Biochemist: The target is bacterial D-alanine--poly(phosphoribitol) ligase subunit 2: MTIETQLISYFKDTLDADVAAGTPLIEQGIIDSMGVMELITFIEQAFGVEFDMDDMTAEKLGTVTAISRLIISKRGEA

The starting binder is an antibody Fv: VH: QLQLQESGPGLVKPSETLTLTCTVSGGSISARHTFWVWIRQPPGKGLEWIGHIFHTRGTFYNPSLKSRVTVSVDTSKNQFSLKLNSVAATDTALYYCARIRGEHGGELSVIWGQGTLVTVSS VL: QSALTQPASVSGSPGQSITISCTGTSSDDVLWRDVSWYQQHPGKAPELMIYKVTNRPSGVSDRFSGSKSGNTASLTISGLQAEDEADYYCSSLTLGTHIVFGGGTKLTVL

Predicted complex (target, then binder):
Amino acid sequence: MTIETQLISYFKDTLDADVAAGTPLIEQGIIDSMGVMELITFIEQAFGVEFDMDDMTAEKLGTVTAISRLIISKRGEA
Amino acid sequence: QLQLQESGPGLVKPSETLTLTCTVSGGSISARHTFWVWIRQPPGKGLEWIGHIFHTRGTFYNPSLKSRVTVSVDTSKNQFSLKLNSVAATDTALYYCARIRGEHGGELSVIWGQGTLVTVSS
Amino acid sequence: QSALTQPASVSGSPGQSITISCTGTSSDDVLWRDVSWYQQHPGKAPELMIYKVTNRPSGVSDRFSGSKSGNTASLTISGLQAEDEADYYCSSLTLGTHIVFGGGTKLTVL
């Protein structure tokens, strides 16, 4: 299962939200600041990565595609 | 009813480490959707966020203090703590702990401790 | 820069409405989804009055209202009362990772 597919399943399972890879999550109100923190907790546990303060931007976290790219970069799979 | 109480020294010498503890009663430090926060207020001045922890795992710090600050949790004592290294006179402030809690899309609840004054003086 | 700018002071007479502004930079649009307002009376801890720009917590008077236009959030207090005299801080919770406070505004009721 791809990282993007796992993230899309997360939004459906946790927030009852149907999102596509490019859906603007914050602008459309799919997640708020609490939702971002829950998402980061999920990502760290599911993918074995650690987030730092520089990762917490709308550009890096605003879509499933952007989040997937960040996860890949942190795992060193590029 | 959830309550927060700060404890620690009222006086710290320059260059030493300030350690403060916030004791949580009437609720669990491990509760979901919760930020455990340290905020300070120099005398006669505004509020400054120091750092916080989310769900007893993720820590986040004010960039201006990041090199000197650590926030940690002791779940067995239901407490969270602040360490601020290498203090100077400019670290003199009223220090608050706070809880920010809210589920996604729900009501936000913020509870503050009463604050503890810390003076940095030789 | 995630600075939040507030006027140092505002004043009004009992029964009037006043507005306190809180201005960020245009690059901080995401920040403004989670703007909060706190009231602080002398010698007391702050109290949450508004969260997510417009929402009132249970128990907060409907005389307090919040709004946003562009990168400026506003707190409006209608029917001004003596007990509204306090310091007011805006705050932003940036994606849950940063908490930024404005410099504070002293409200005087004349």
């Amino acid at each position: 299962m791809t990282i993007e597919t796992q993230l899309i399943s997360y939004f459906k399972d946790t927030l009852d939200a149907d999102v596509a890879a490019g859906t603007p999550l914050i602008e459309q109100g799919i997640i708020d600041s609490m939702g971002v923190m829950e998402l980061i907790t999920f990502i760290e546990q599911a993918f074995g990565v650690e987030f730092d303060m520089d990762d917490m931007t709308a550009e890096k976290l605003g879509t499933v595609t952007a989040i997937s790219r960040l996860i890949i970069s942190k795992r060193g799979e590029a | 009813q959830l309550q927060l109480q700060e404890s620690g020294p009222g006086l710290v010498k320059p260059s030493e480490t300030l350690t403060l503890t916030c004791t949580v009663s009437g609720g669990s430090i491990s509760a979901r959707h919760t930020f455990w926060v340290w905020i300070r207020q120099p005398p006669g001045k505004g509020l400054e966020w120091i750092g916080h922890i989310f769900h007893t795992r993720g820590t986040f710090y004010n960039p201006s203090l990041k090199s000197r600050v650590t926030v940690s949790v002791d779940t067995s004592k239901n407490q969270f703590s602040l360490k601020l290294n290498s203090v100077a006179a400019t670290d003199t402030a009223l220090y608050y702990c706070a809880r920010i809690r809210g589920e996604h899309g729900g009501e936000l609840s913020v509870i503050w401790g009463q604050g503890t004054l810390v003076t940095v003086s030789s | 820069q995630s600075a939040l700018t507030q006027p140092a002071s505002v004043s009004g007479s009992p029964g009037q409405s006043i507005t306190i502004s809180c201005t960020g930079t245009s690059s901080d649009d995401v920040l403004w989804r989670d703007v909060s307002w706190y009231q602080q009376h002398p010698g007391k801890a702050p109290e949450l009055m508004i969260y997510k720009v417009t929402n009132r917590p249970s128990g907060v008077s409907d005389r307090f209202s919040g709004s946003k236009s562009g990168n400026t959030a506003s707190l409006t207090i209608s029917g001004l009362q003596a007990e509204d005299e306090a310091d007011y801080y805006c705050s932003s919770l940036t994606l849950g990772t940063h908490i930024v406070f404005g410099g504070g505004t002293k409200l005087t009721v004349l």

Where do they meet?

Structural biologist: Around target Asp32 and Ser33, and along the helical surface bearing Met34, Met37 and Glu38. All structures and binding effects here are predictions, not measurements. HC and LC mark the antibody's heavy and light chains, each numbered sequentially. Every mutant is built on and compared with the working design, the best so far.

Biochemist: What does LC G96V do? The glycine's backbone hydrogen-bonds to target Ser33.

Structural biologist: It is predicted to impair binding, so glycine stays. The mutant has no reliable pose to explain why, though a branched side chain may fit this loop poorly.

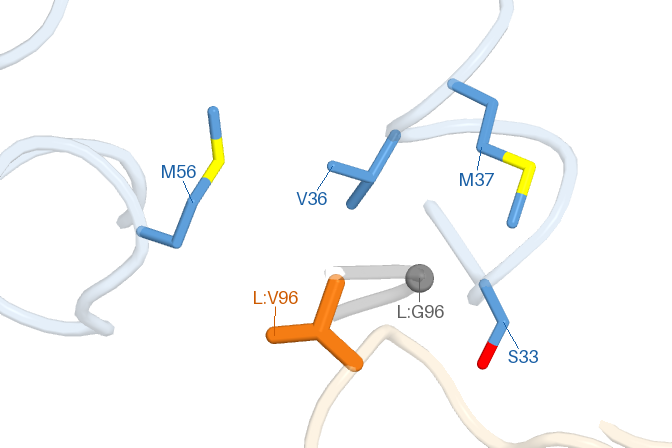
LC G96V beside target Ser33, Val36, Met37 and Met56, with the old side chain gray, the new one orange and target residues blue. These views use one predicted model apiece and draw its polar contacts as dashes; the discussion ignores those that don't recur across predictions.

Biochemist: And HC H104V with LC D34Y? The histidine touches target Leu15, Ile31 and Asp32, hydrogen-bonding to Asp32 and the Ile30 backbone. LC Asp34 bonds to target Ser33's side chain and backbone.

Structural biologist: That pair is computed to be strongly unfavorable and is dropped. Its pose is uncertain. Valine lacks histidine's polar ring and tyrosine may crowd target Ser33, but either replacement could be responsible.

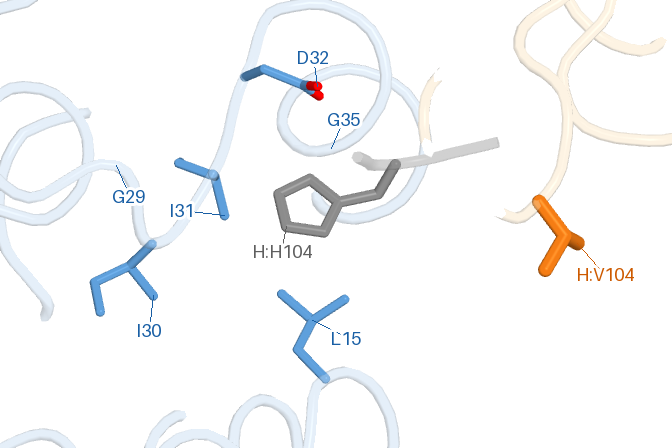
HC H104V, laid onto the earlier design's pose, near target Leu15, Ile30, Ile31 and Asp32.

Biochemist: What about HC H55Y with LC D34E? HC His55 has no consistent partner, while LC Asp34 has those bonds to target Ser33.

Structural biologist: Together they are expected to help, and both enter the working design. LC Glu34 keeps both bonds and rests against target Asp32 and Ser33, while HC Tyr55 makes no lasting contact. Glutamate's extra reach may outweigh the repulsion from target Asp32, although this mutant cannot separate the two replacements.

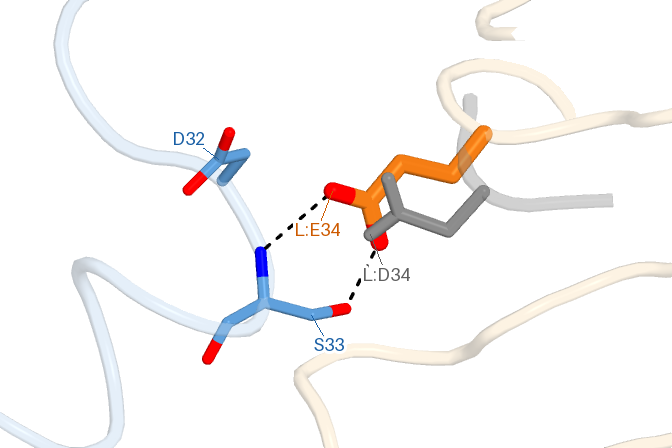
LC D34E beside target Asp32 and Ser33.

Biochemist: HC Phe54 lies against target Met37. How does HC F54Y fare?

Structural biologist: It is predicted to improve binding and is carried forward. Tyrosine retains target Met37, reaches Met34 and hydrogen-bonds to Glu38. Its hydroxyl probably suits a spot where a greasy surface borders a carboxylate.

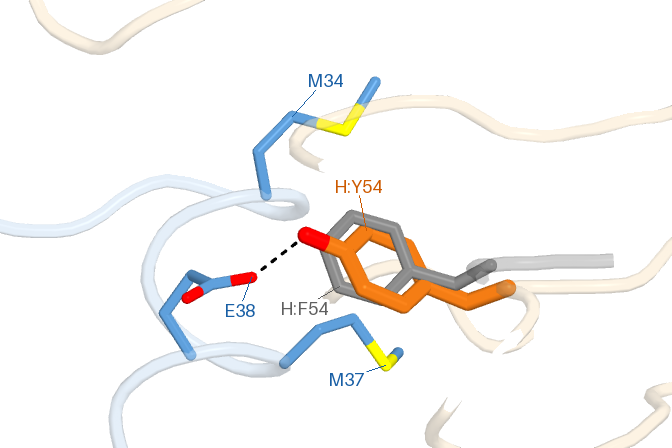
HC F54Y with target Met34, Met37 and Glu38.

Biochemist: Consider HC R57F with LC G96T. The arginine touches target Met37 and Ile40 and forms a salt bridge with Glu44; the glycine bonds to target Ser33.

Structural biologist: These are expected to hurt considerably, and neither is kept. HC Phe57 touches target Met37, Ile40 and Met56 but loses the bridge. LC Thr96 only grazes target Met56, and both it and LC Leu95 lose backbone bonds to target Ser33. Lost charge pairing and a disturbed LC loop may both contribute.

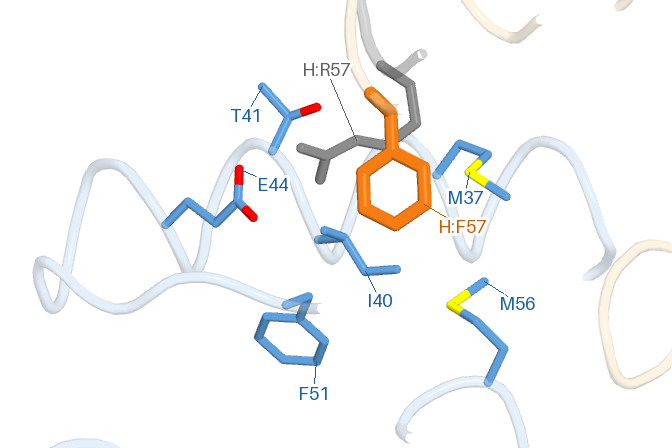
HC R57F among target Met37, Ile40, Glu44 and Met56.

Biochemist: What of HC Y54F with LC T97I? The tyrosine contacts target Met34, Met37 and Glu38, and the threonine meets target Met53 and Met56.

Structural biologist: The combination is computed to be unfavorable and is set aside. LC Ile97 keeps the same partners. HC Phe54 touches target Met37 and Glu38 but gives up Met34 and the hydrogen bond. The missing hydroxyl is the likely cause, given the single replacement there earlier.

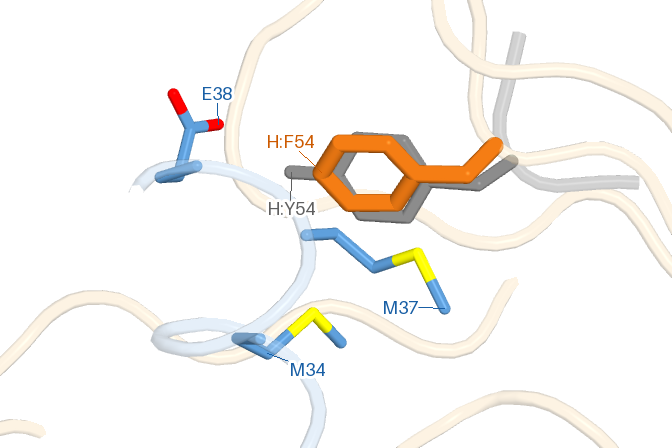
HC Y54F near target Met34, Met37 and Glu38.

Biochemist: And HC R57D alone, replacing the arginine that meets target Met37, Ile40 and Glu44?

Structural biologist: Aspartate is predicted to impair binding, so arginine remains. HC Asp57 holds no stable contact. It is probably too short for the hydrophobic surface, and its charge would repel target Glu44. HC His104 gains contacts elsewhere, apparently without compensating.

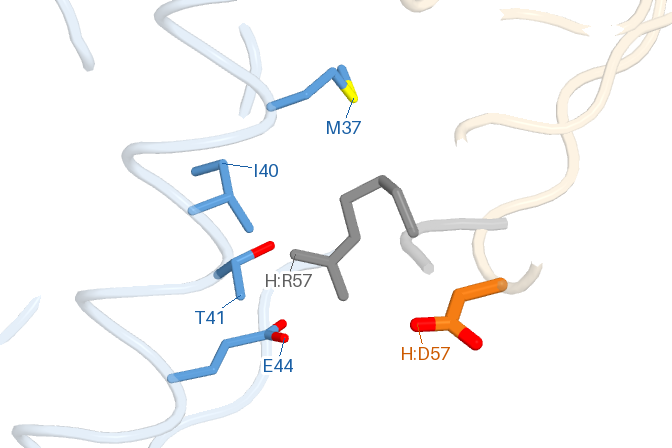
HC R57D with target Met37, Ile40, Thr41 and Glu44.

Biochemist: LC Leu95 touches target Ile26 and Thr57, and its backbone bonds to Ser33. What happens with LC L95I?

Structural biologist: It is expected to hurt, and leucine stays. Isoleucine keeps target Thr57, trades Ile26 for Val36 and loses the Ser33 bond. Branching closer to the backbone may shift the loop.

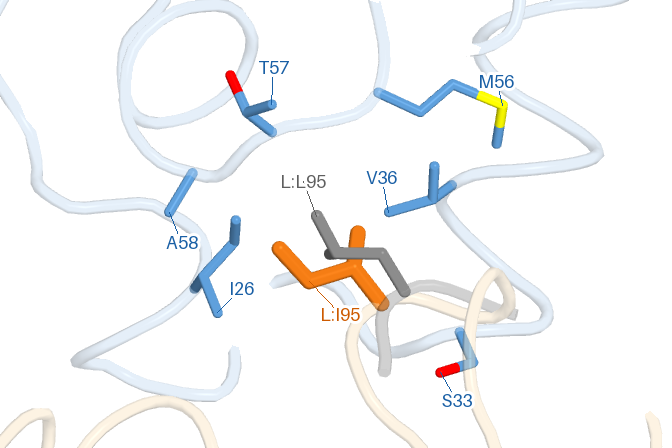
LC L95I among target Ile26, Ser33, Val36 and Thr57.

Biochemist: How about HC T34S? That threonine only brushes target Met34.

Structural biologist: The replacement is computed to be unfavorable and is not adopted. Serine brushes the same residue, so the contacts do not explain the result.

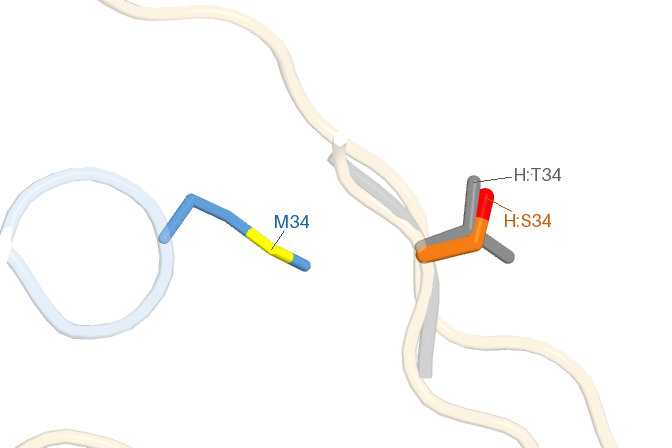
HC T34S beside target Met34.

Biochemist: Take LC R33N with LC L93N. The arginine lies against target Glu27 and bonds to its backbone; the leucine touches target Ser33.

Structural biologist: Predicted binding is about the same, so the working design stands. LC Asn33 hydrogen-bonds to the target Ile26 backbone, and LC Asn93 to target Ser33. The new polar contacts may roughly repay what is lost.

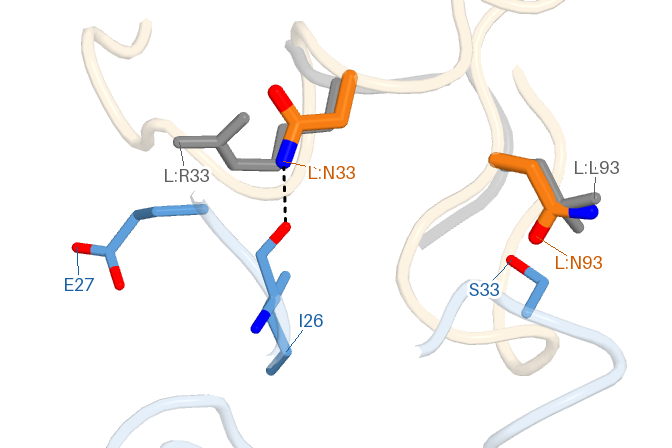
LC R33N and LC L93N with target Ile26, Glu27 and Ser33.

Biochemist: What do HC G58K and HC Y61K do together? Neither original residue consistently contacts the target.

Structural biologist: They are predicted to improve binding, and both join the working design. HC Lys58 lies along target Ile40, forms a salt bridge with Glu44 and bonds to the Phe51 backbone, while HC Lys61 just skims target Met53. HC Tyr55 now bonds to target Glu38 and HC Thr56 meets target Thr41, though HC Arg32 loses its bridge to target Glu38. HC Lys58, with a hydrocarbon stem and charged tip, looks the likelier contributor, but it is not isolated here.

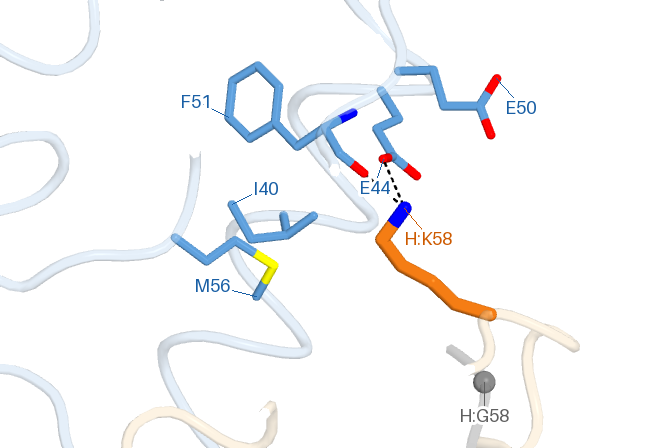
HC G58K near target Ile40, Glu44 and Phe51.

Biochemist: And HC F60H with LC T97F? HC Phe60 touches target Met37, Met53 and Met56; LC Thr97 also touches that last methionine.

Structural biologist: This mutant is expected to hurt and is left behind. HC His60 retains only target Met37, whereas LC Phe97 reaches target Val36, Met37, Ile40 and Met56. HC Tyr54 and Tyr55 both lose their bonds to target Glu38. Histidine may cover the methionines poorly, or the added LC ring may displace its neighbors.

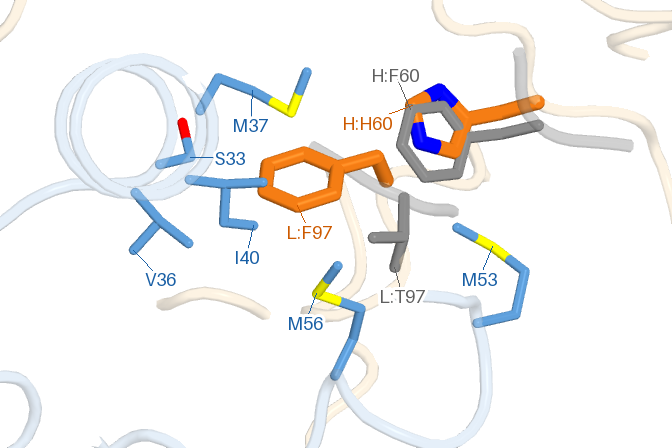
LC T97F and HC F60H among target Val36, Met37, Ile40, Met53 and Met56.

Biochemist: HC Gly102 makes glancing contact with target Met34. What about HC G102P?

Structural biologist: Proline is computed to be unfavorable, so glycine is retained. It sits more fully against target Met34, but HC His104 loses contact with target Ile31 and its bonds to the Ile30 and Asp32 backbones. Proline's restricted geometry plausibly misaligns that histidine.

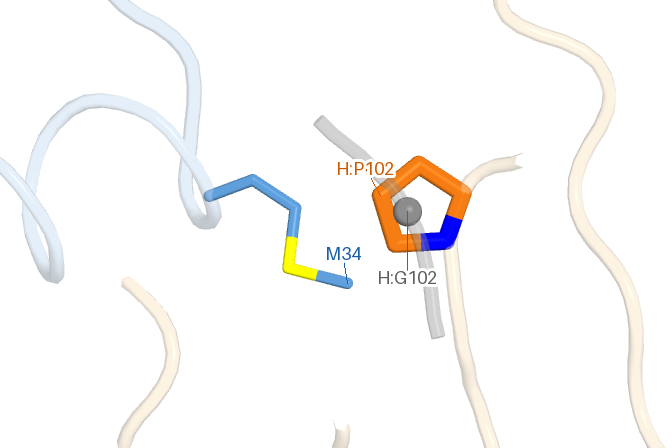
HC G102P next to target Met34.

Biochemist: Suppose HC Y54F comes with HC E103G. The tyrosine touches target Met37 and bonds to Glu38; the HC glutamate grazes target Asp32 and Met34.

Structural biologist: The pair is predicted to impair binding and is discarded. HC Phe54 touches target Met37 and Glu38 without the bond, and HC Gly103 has no regular partner. HC His104 and Gly105 each lose a bond to target Asp32. Removing the hydroxyl probably matters again, and glycine may also loosen its loop.

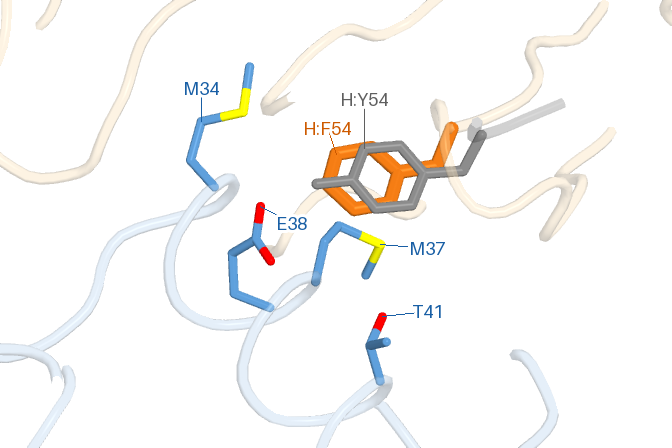
HC Y54F with target Met34, Met37, Glu38 and Thr41.

Biochemist: What about HC E103T alone, at that same light contact with target Asp32 and Met34?

Structural biologist: It is expected to make little difference, and glutamate stays. Threonine grazes the same two residues, suggesting that the negative charge here contributes little.

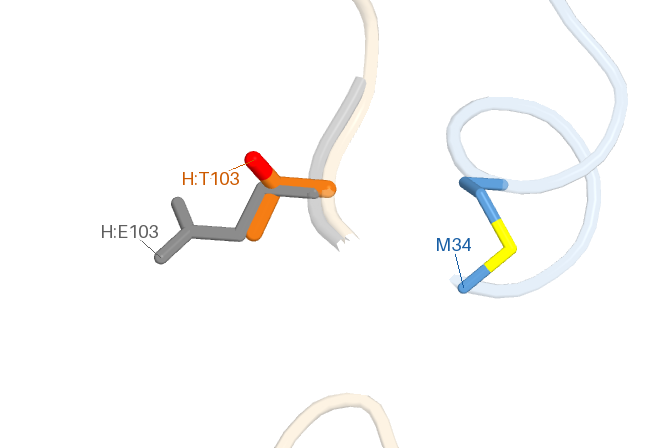
HC E103T near target Met34.

Biochemist: How does HC K58I fare with HC E103S? The lysine engages target Ile40, Glu44 and Phe51, while HC Glu103 skims target Asp32 and Met34.

Structural biologist: Together they are computed to be unfavorable, so neither advances. HC Ile58 only brushes target Met37 and Phe51, and HC Ser103 target Met34 and Glu38. The lysine's salt bridge and backbone bond disappear, as do the bonds from HC Tyr54 and Tyr55 to target Glu38. Losing the charged tip is the likelier cause.

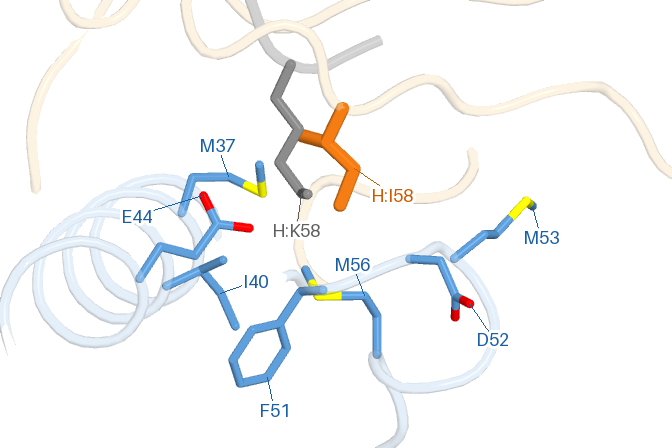
HC K58I among target Met37, Ile40, Glu44 and Phe51.

Biochemist: In the working design, LC Arg33 bonds to the target Ile26 backbone. What does LC R33L do?

Structural biologist: It is predicted to be roughly neutral and is not taken up. Leucine rests against target Ile26, perhaps exchanging a hydrogen bond for a hydrophobic contact of similar worth.

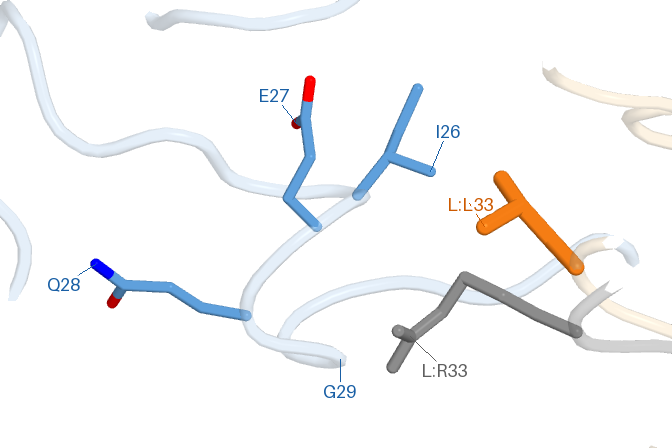
LC R33L beside target Ile26, Glu27, Gln28 and Gly29.

Biochemist: And HC E103S with LC V30G? The glutamate lightly meets target Asp32 and Met34, and the valine touches target Ile26.

Structural biologist: Computed binding hardly changes, leaving the working design in place. HC Ser103 keeps the faint contacts, while LC Gly30 has no persistent one. Both positions seem tolerant, which also points toward HC K58I as the costly replacement in the earlier pair.

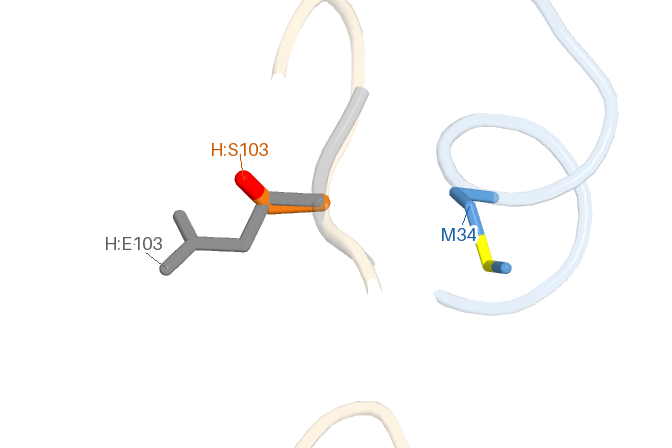
HC E103S next to target Met34.

Biochemist: Which design is best overall?

Structural biologist: The one carrying HC F54Y, H55Y, G58K and Y61K with LC D34E, a set predicted to improve binding greatly over the start: VH: QLQLQESGPGLVKPSETLTLTCTVSGGSISARHTFWVWIRQPPGKGLEWIGHIYYTRKTFKNPSLKSRVTVSVDTSKNQFSLKLNSVAATDTALYYCARIRGEHGGELSVIWGQGTLVTVSS VL: QSALTQPASVSGSPGQSITISCTGTSSDDVLWREVSWYQQHPGKAPELMIYKVTNRPSGVSDRFSGSKSGNTASLTISGLQAEDEADYYCSSLTLGTHIVFGGGTKLTVL

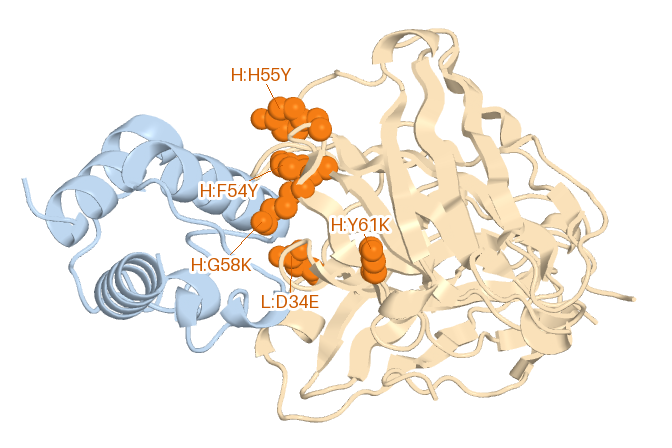
The whole final complex, with the target pale blue, the binder pale orange and side chains that differ from the start as orange spheres.

Biochemist: So what does this target want from a binder?

Structural biologist: The predictions favor covering its methionines while supplying partners for the acidic residues beside them. The clearest case is HC Tyr54, whose ring meets target Met37 and whose hydroxyl bonds to Glu38. They also favor long, positive side chains at HC 57 and 58, near target Glu44, and a hydrophobic ring at HC 60, although the evidence for HC 58 and 60 comes from paired replacements.

Around target Asp32 and Ser33, the favored arrangement is a hydrogen-bond network involving HC His104, LC Glu34 and the LC Leu95 backbone, with LC Lys52 supplying a salt bridge. The histidine and glutamate are likewise judged only from pairs. Glycines at HC 102 and LC 96 appear to let those loops fit, whereas LC 30, LC 33 and LC 93 seem more forgiving, and HC 103 accepts threonine or serine.

The predictions disfavor aspartate at HC 57, proline at HC 102, serine at HC 34, and side chains that branch near the backbone at LC 95 or 96. Extra hydrophobic contact is not expected to help when it comes at the cost of the central hydrogen bonds.